Nanobody mutations against a Pedobacter short chain dehydrogenase

A tyrosine on a β-strand marked the binding site on the target, a short chain dehydrogenase from Pedobacter. It offered a ring to lean against and a backbone to pair with, beside a helix bearing arginine and lysine. All structures and outcomes here were computed, so the verdicts reflect predicted interface quality and not measured affinity.

Target: MTLEKNTLAVVLNGSSLQGITAAKNLIHQYNRVLLVGHDRTELKAAMTEIAKQCPADKILYVEADLTRKSELAKLICLVKDKFGGADYVENCMQIEDATALAAFQTALKAFEEAALNSLQLA

Starting nanobody, numbered sequentially along the chain: QVQLQESGGGLVQAGGSLRLSCAASRSLDDIDYMNWYRQPPGMQRELVATIFPEDYTEYADSVKGRFTISRDRARNTVYLQMNSLKPEDTGVYYCNARDNGLTRWEELTYWGQGTQVTVSS

Predicted starting complex, target first:
């Protein structure tokens, strides 16, 4: 018998090509993968694509606009309340505006500090 | 909220065929995937077949080549065509729909009531 944890990887912008690619690798390392994105139709397509190589119930998704602080806060609550925290976060956001990127990177650090079970500070 | 109603079960001789239907109360376009499960007598429920919105399908090894899952989007109905039936296919067949989106912070799953399939030797 192996010790099994209910481990979670979170992929931000998970319906992007980069996000789908990351999720396809992460499903072999974690029990569940949560895709986060702003478009439900794209998230469903991403889930379906990844499910071609794993049981479909390993892939979850949630629609959230990650540029909004209130939605990031709700995501933290979801991850902690429903999953007990995340074990890995993959950031696949593509933000071209330098000011917006810097603001997001600050918010991402706060998200990681609040939601990761084993925080590794850079 | 999705309601699922199975039909088409019955008694059939080994080697025979049945087609099960699962009618959904609303469009299946909002559901991520549909499953057929079966529960043989005295056993746990087991996955038989899955269909995704893009008509990608998967099957349990025990039914590959004999069973086909399909759907009719106009009727909001999923089918299980069961050919070359064996006594070991006997059980209650359940339709199942899943939404892996956490819109209400919950995984959503819906079950039909089941339809009995009995395959006599």
């Amino acid at each position: 018998m192996t010790l099994e944890k209910n481990t979670l990887a979170v992929v931000l912008n998970g319906s992007s090509l980069q996000g789908i690619t990351a999720a396809k690798n992460l499903i072999h390392q974690y029990n569940r993968v949560l895709l986060v994105g702003h478009d439900r139709t794209e998230l469903k397509a991403a889930m379906t694509e990844i499910a071609k190589q794993c049981p479909a119930d390993k892939i979850l998704y949630v629609e959230a606009d990650l540029t909004r602080k209130s939605e990031l806060a709700k995501l933290i609550c979801l991850v902690k309340d429903k999953f007990g925290g995340a074990d890995y976060v993959e950031n696949c956001m593509q933000i071209e505006d330098a000011t917006a990127l810097a603001a997001f990177q600050t918010a991402l650090k706060a998200f990681e500090e609040a939601a990761l079970n084993s925080l590794q500070l850079a | 909220q999705v309601q699922l109603q199975e039909s088409g079960g019955g008694l059939v001789q080994a080697g025979g065929s049945l087609r099960l239907s699962c009618a959904a109360s609303r469009s299946l376009d909002d559901i991520d995937y549909m499953n057929w499960y079966r529960q043989p007598p005295g056993m746990q429920r087991e996955l038989v077949a899955t269909i995704f919105p893009e008509d990608y399908t998967e099957y349990a090894d025990s039914v590959k080549g004999r069973f086909t899952i399909s759907r009719d989007r106009a009727r909001n109905t999923v089918y299980l065509q069961m050919n070359s039936l064996k006594p070991e296919d006997t059980g209650v067949y359940y339709c199942n729909a899943r939404d892996n989106g956490l819109t209400r912070w919950e995984e959503l799953t819906y079950w039909g009531q089941g339809t009995q399939v009995t395959v006599s030797s």

In the starting model, the binder's CDR3 residues N100 and L102 paired with the backbone of target Y61, while CDR1 and CDR2 lay along the helix from target K44 to K52. This design served as the first running best.

D29S/I31Q in CDR1 was predicted to be severely damaging. Binder D29 had made a backbone hydrogen bond to target K44, which binder I31 only grazed. The mutant could not be placed reliably, so no new contacts could explain the loss.

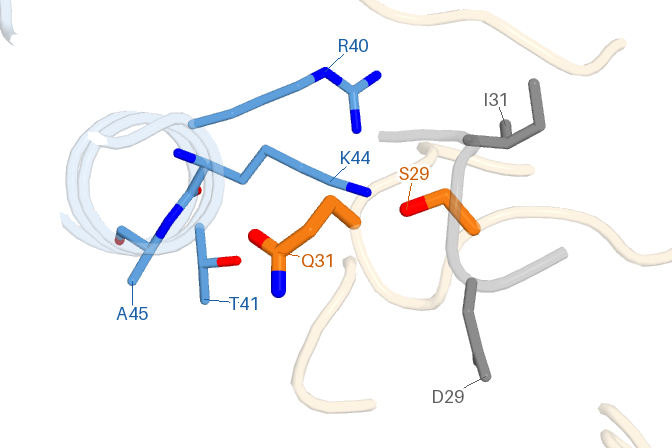
D29S/I31Q laid onto the earlier pose near target R40, T41, K44 and A45, with old side chains gray, new ones orange and target residues blue. Each close-up shows one of several predicted models, with close polar atoms joined by dashes; a bond that most other predictions lack is treated as absent in the text.

F52Y in CDR2 was predicted to be damaging. The phenylalanine had rested against target T48, A51 and A56, whereas tyrosine kept only A56. This largely nonpolar patch probably accommodated the added hydroxyl poorly.

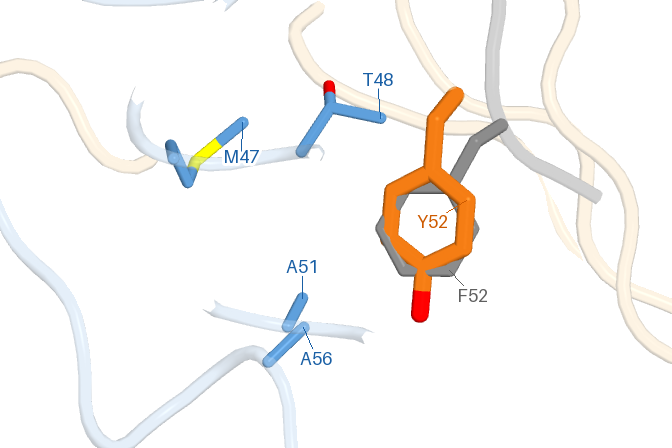
F52Y beside target M47, T48, A51 and A56.

G101N in CDR3 was predicted to be advantageous and became the running best. Glycine had scarcely reached target Y61, but asparagine lay against it, and binder T103 gained a hydrogen bond to the backbone of target E63. This fuller engagement of the strand apparently outweighed losing the salt bridge from binder D99 to target R40 and the contact of binder L102 with target V62.

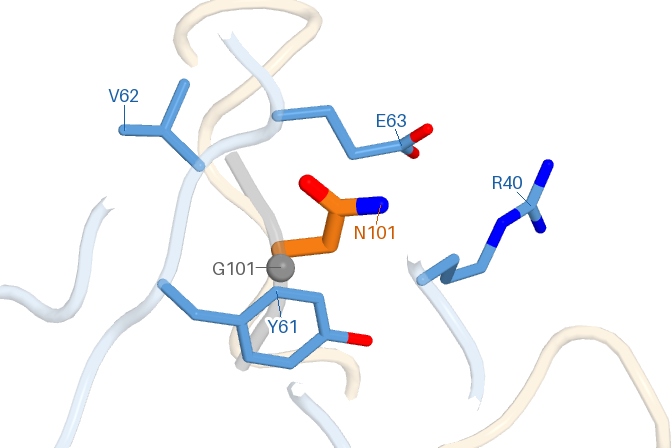
G101N with target R40, Y61, V62 and E63.

The next design, P53T/W105G, was advantageous in the prediction and was carried forward. Threonine touched target K44 less than proline had, while binder F52 gained contact with target M47. Glycine gave up the tryptophan's contacts with target C77 and L78 but kept the backbone hydrogen bond to K82. Neither mutation could be credited alone.

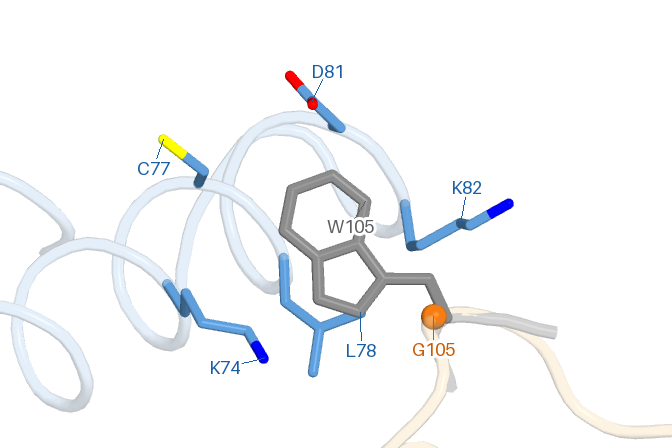
W105G near target K74, C77, L78, D81 and K82.

Y56F was predicted to be tolerated, with no clear change, and was not kept. The ring still met target T48 and K52 and added A51, and binder I31 gained a backbone hydrogen bond to target K44. Losses may have offset this: binder D32 no longer formed a salt bridge with K44, and binder F52 and N100 left target M47.

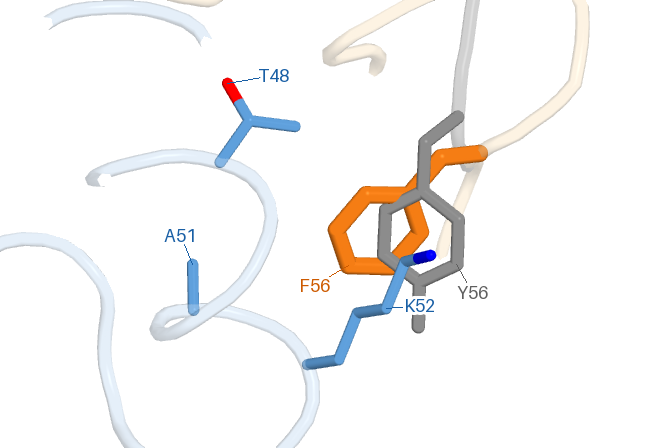
Y56F beside target T48, A51 and K52.

The prediction for D32E in CDR1 was damaging. Glutamate preserved the contacts with target M47 and Y61, including the hydrogen bond to Y61, but lay against target K44 without the aspartate's salt bridge. With charge unchanged, the extra length probably misplaced the carboxylate.

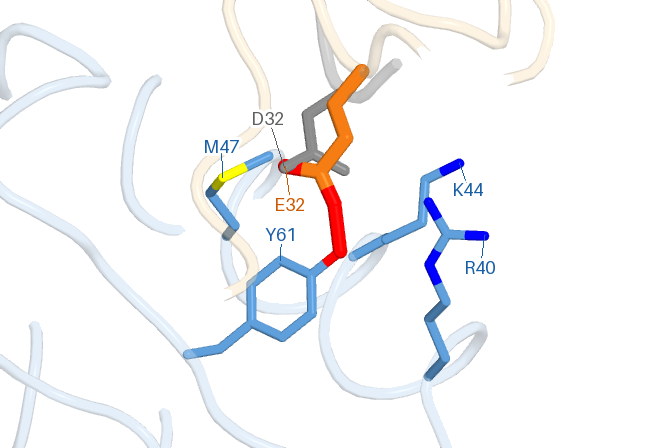
D32E among target R40, K44, M47 and Y61.

Y56W/E107K was predicted to be strongly damaging. Tryptophan kept target K52 but lost T48. Binder E107 had formed a salt bridge with target R32 and touched L60, whereas lysine found no stable partner. The backbone hydrogen bond from binder G105 to target K82 also disappeared. Charge reversal beside R32 was a plausible cause, though the larger ring may have contributed.

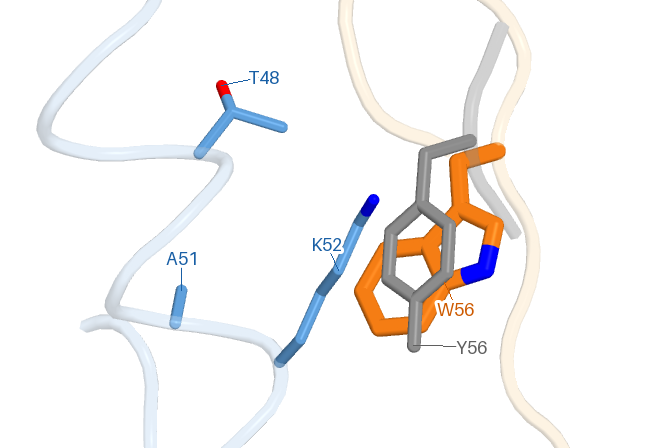
Y56W near target T48, A51 and K52.

E58Y in CDR2 came out as tolerated, leaving the prediction about level and the running best in place. Glutamate had only brushed target K52, and tyrosine settled against target C54. Binder D32 added a salt bridge to target R40 and closer contact with K44, and binder L47 reached target P55, all without evident benefit.

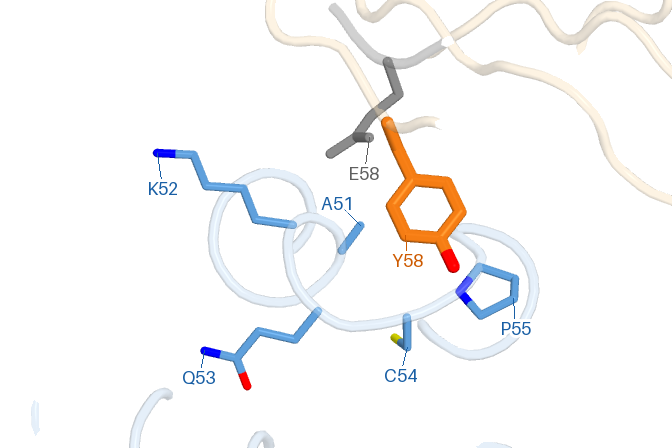
E58Y with target A51, K52, Q53, C54 and P55.

Together, E54N/R98I were predicted to be highly damaging. Asparagine lost the glutamate's hydrogen bond and close fit to target T48. Isoleucine removed a positive charge near target R32 but made no lasting contact. Binder N100 lost target M47 and binder G105 lost target K82, although binder D29 gained a backbone hydrogen bond to target R40. This design could not apportion the blame.

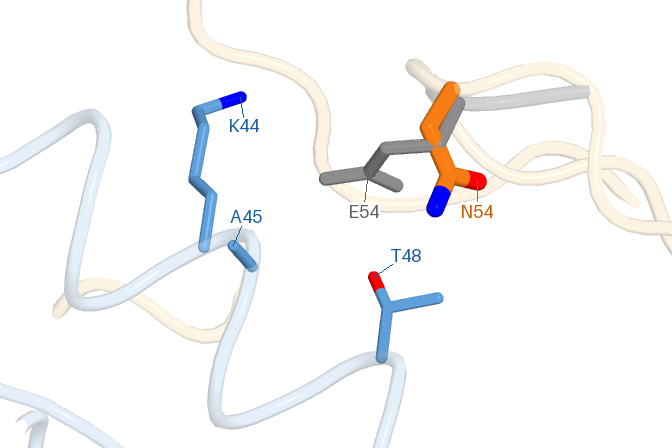
E54N beside target K44, A45 and T48.

D30Y was predicted to be tolerated without gain and was set aside. Both residues hydrogen-bonded to target R40 through the backbone, which may explain why the side chain mattered little. The bond from binder G105 to target K82 was lost at no apparent cost.

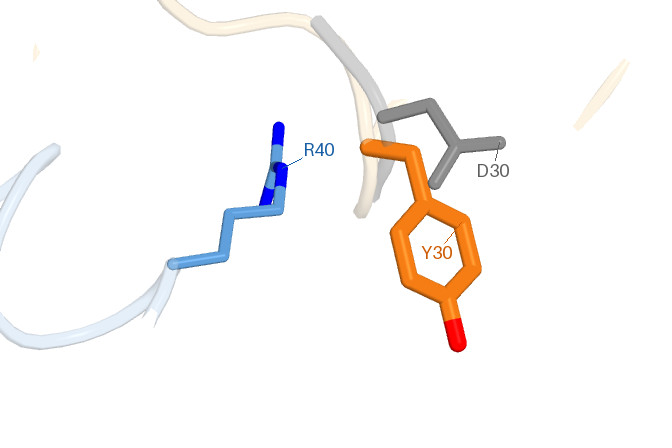
D30Y next to target R40.

T53D, predicted to be advantageous, gave a new running best. Where threonine had hardly met target K44, aspartate lay against it and formed a salt bridge. Binder D32 switched its own bridge from K44 to target R40, so each basic residue now had an acidic partner. That arrangement likely outweighed the lost bond between binder G105 and target K82.

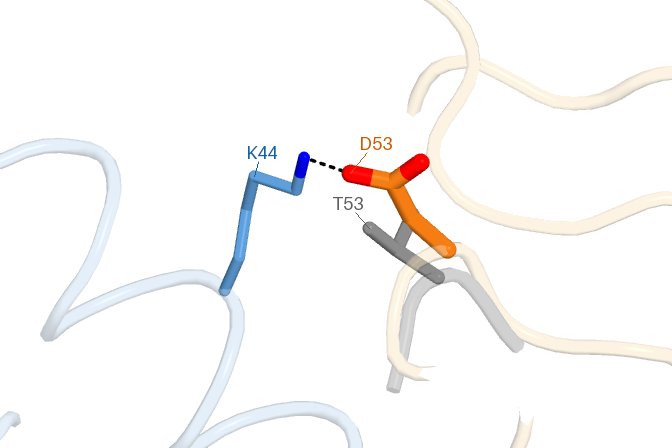
T53D next to target K44.

On its own, R98I was predicted to be severely damaging. Isoleucine relieved the apparent repulsion with target R32 and touched target D57. However, binder D53 lost its salt bridge to target K44, binder D32 returned from target R40 to K44, and binder F52 left target M47. Regaining the bond from binder G105 to target K82 did not compensate. The arginine may have supported the loop arrangement, and its removal could also account for the E54N/R98I result.

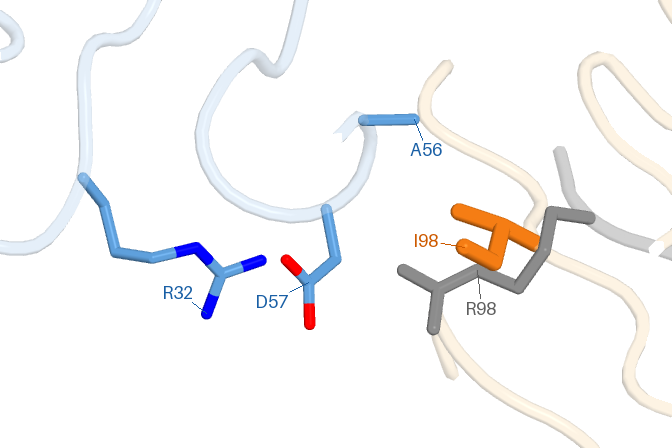
R98I near target R32, A56 and D57.

E58K proved advantageous in the model and joined the running best. Glutamate had skimmed target A51 and K52, whereas lysine hydrogen-bonded to the backbone of target A51 and C54. Binder E54 also gained contact with target K44. An amine probably suited the carbonyls at the helix end better than either glutamate or tyrosine.

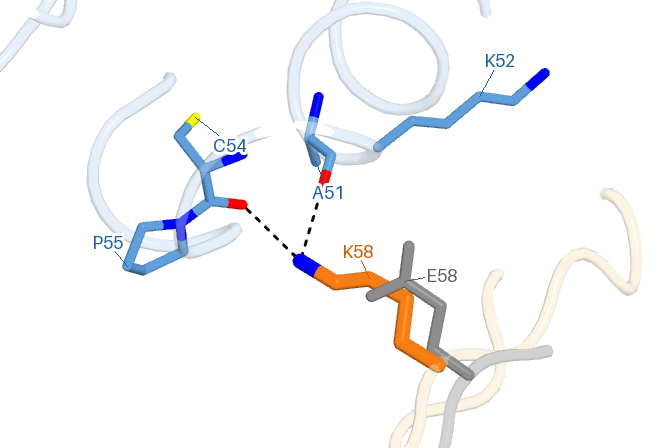
E58K with target A51, K52, C54 and P55.

Y33K/N101K was predicted to be damaging. Binder K33 kept target A56 but traded the tyrosine's contact with M47 for a salt bridge to D57. Binder K101 stayed against target Y61 and bridged to E63. Binder R98 and D99 gained salt bridges too, but binder E54 and N100 lost their close fit to target T48 and L60, respectively. The added ion pairs seemingly could not replace that packing, though neither mutation was tested alone.

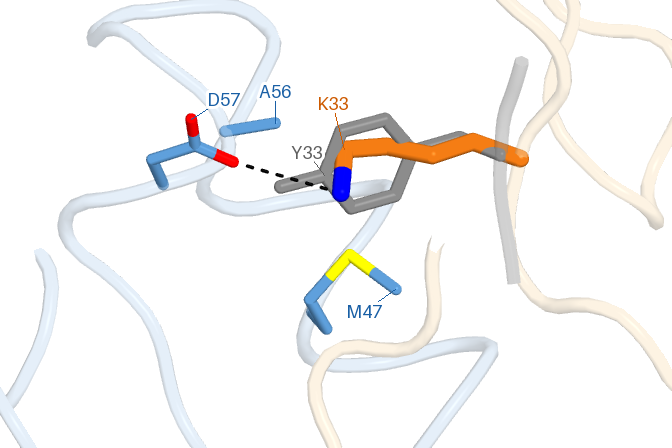
Y33K beside target M47, A56 and D57.

D30Y, applied to the updated running best, was predicted to be tolerated, made little difference and was not retained. A faint contact with target R40 became a backbone hydrogen bond, while binder E54 slipped away from target K44.

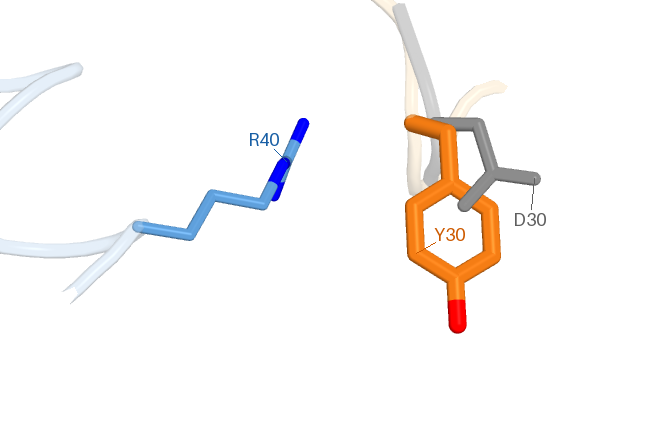
D30Y near target R40.

For D29S the prediction was essentially unchanged, so the mutation was tolerated but not adopted. Aspartate and serine both only grazed target R40. This pointed to I31Q, or the combination, as the trouble in D29S/I31Q, although the surrounding design had since changed.

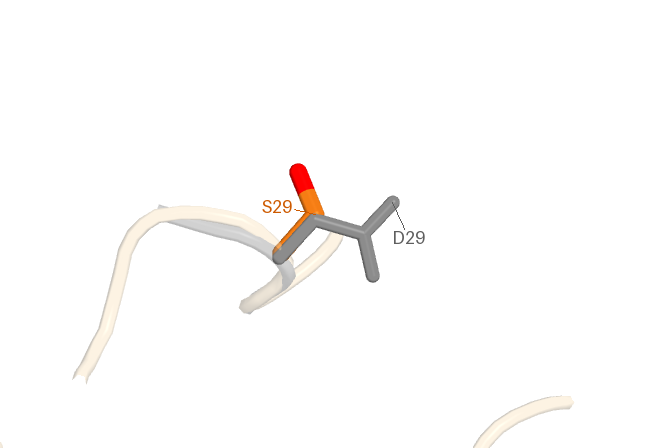
D29S, with no target residue close enough to be drawn.

The best design overall carried P53D/E58K/G101N/W105G. It was predicted to be strongly advantageous relative to the start, with a confidently modelled interface.

Final nanobody: QVQLQESGGGLVQAGGSLRLSCAASRSLDDIDYMNWYRQPPGMQRELVATIFDEDYTKYADSVKGRFTISRDRARNTVYLQMNSLKPEDTGVYYCNARDNNLTRGEELTYWGQGTQVTVSS

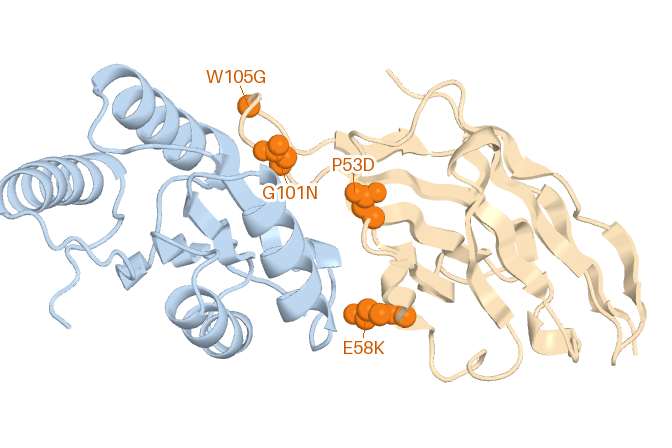
The final complex, with the target pale blue, the binder pale orange and side chains that differ from the start as orange spheres.

The predictions favored a binder that held both strand and helix. Along the strand, binder N100 and L102 paired with the backbone of target Y61, asparagine at binder 101 leaned on that tyrosine, and the leucine covered target L60, L78 and F83. Along the helix, they favored aspartates at binder 32 and 53 facing target R40 and K44, aromatic binder Y33 and F52 over target M47 and A56, and lysine at binder 58 for the backbone at the helix end. The best design also retained binder R98, along with E54 facing target T48 and E107 facing target R32.

The predictions argued against a hydroxyl on binder F52, a longer acid at 32 and isoleucine in place of R98. Paired mutations made I31Q, Y56W, E107K, Y33K and N101K suspect, with less certainty. Extra contacts or salt bridges were not enough in themselves to improve predicted binding.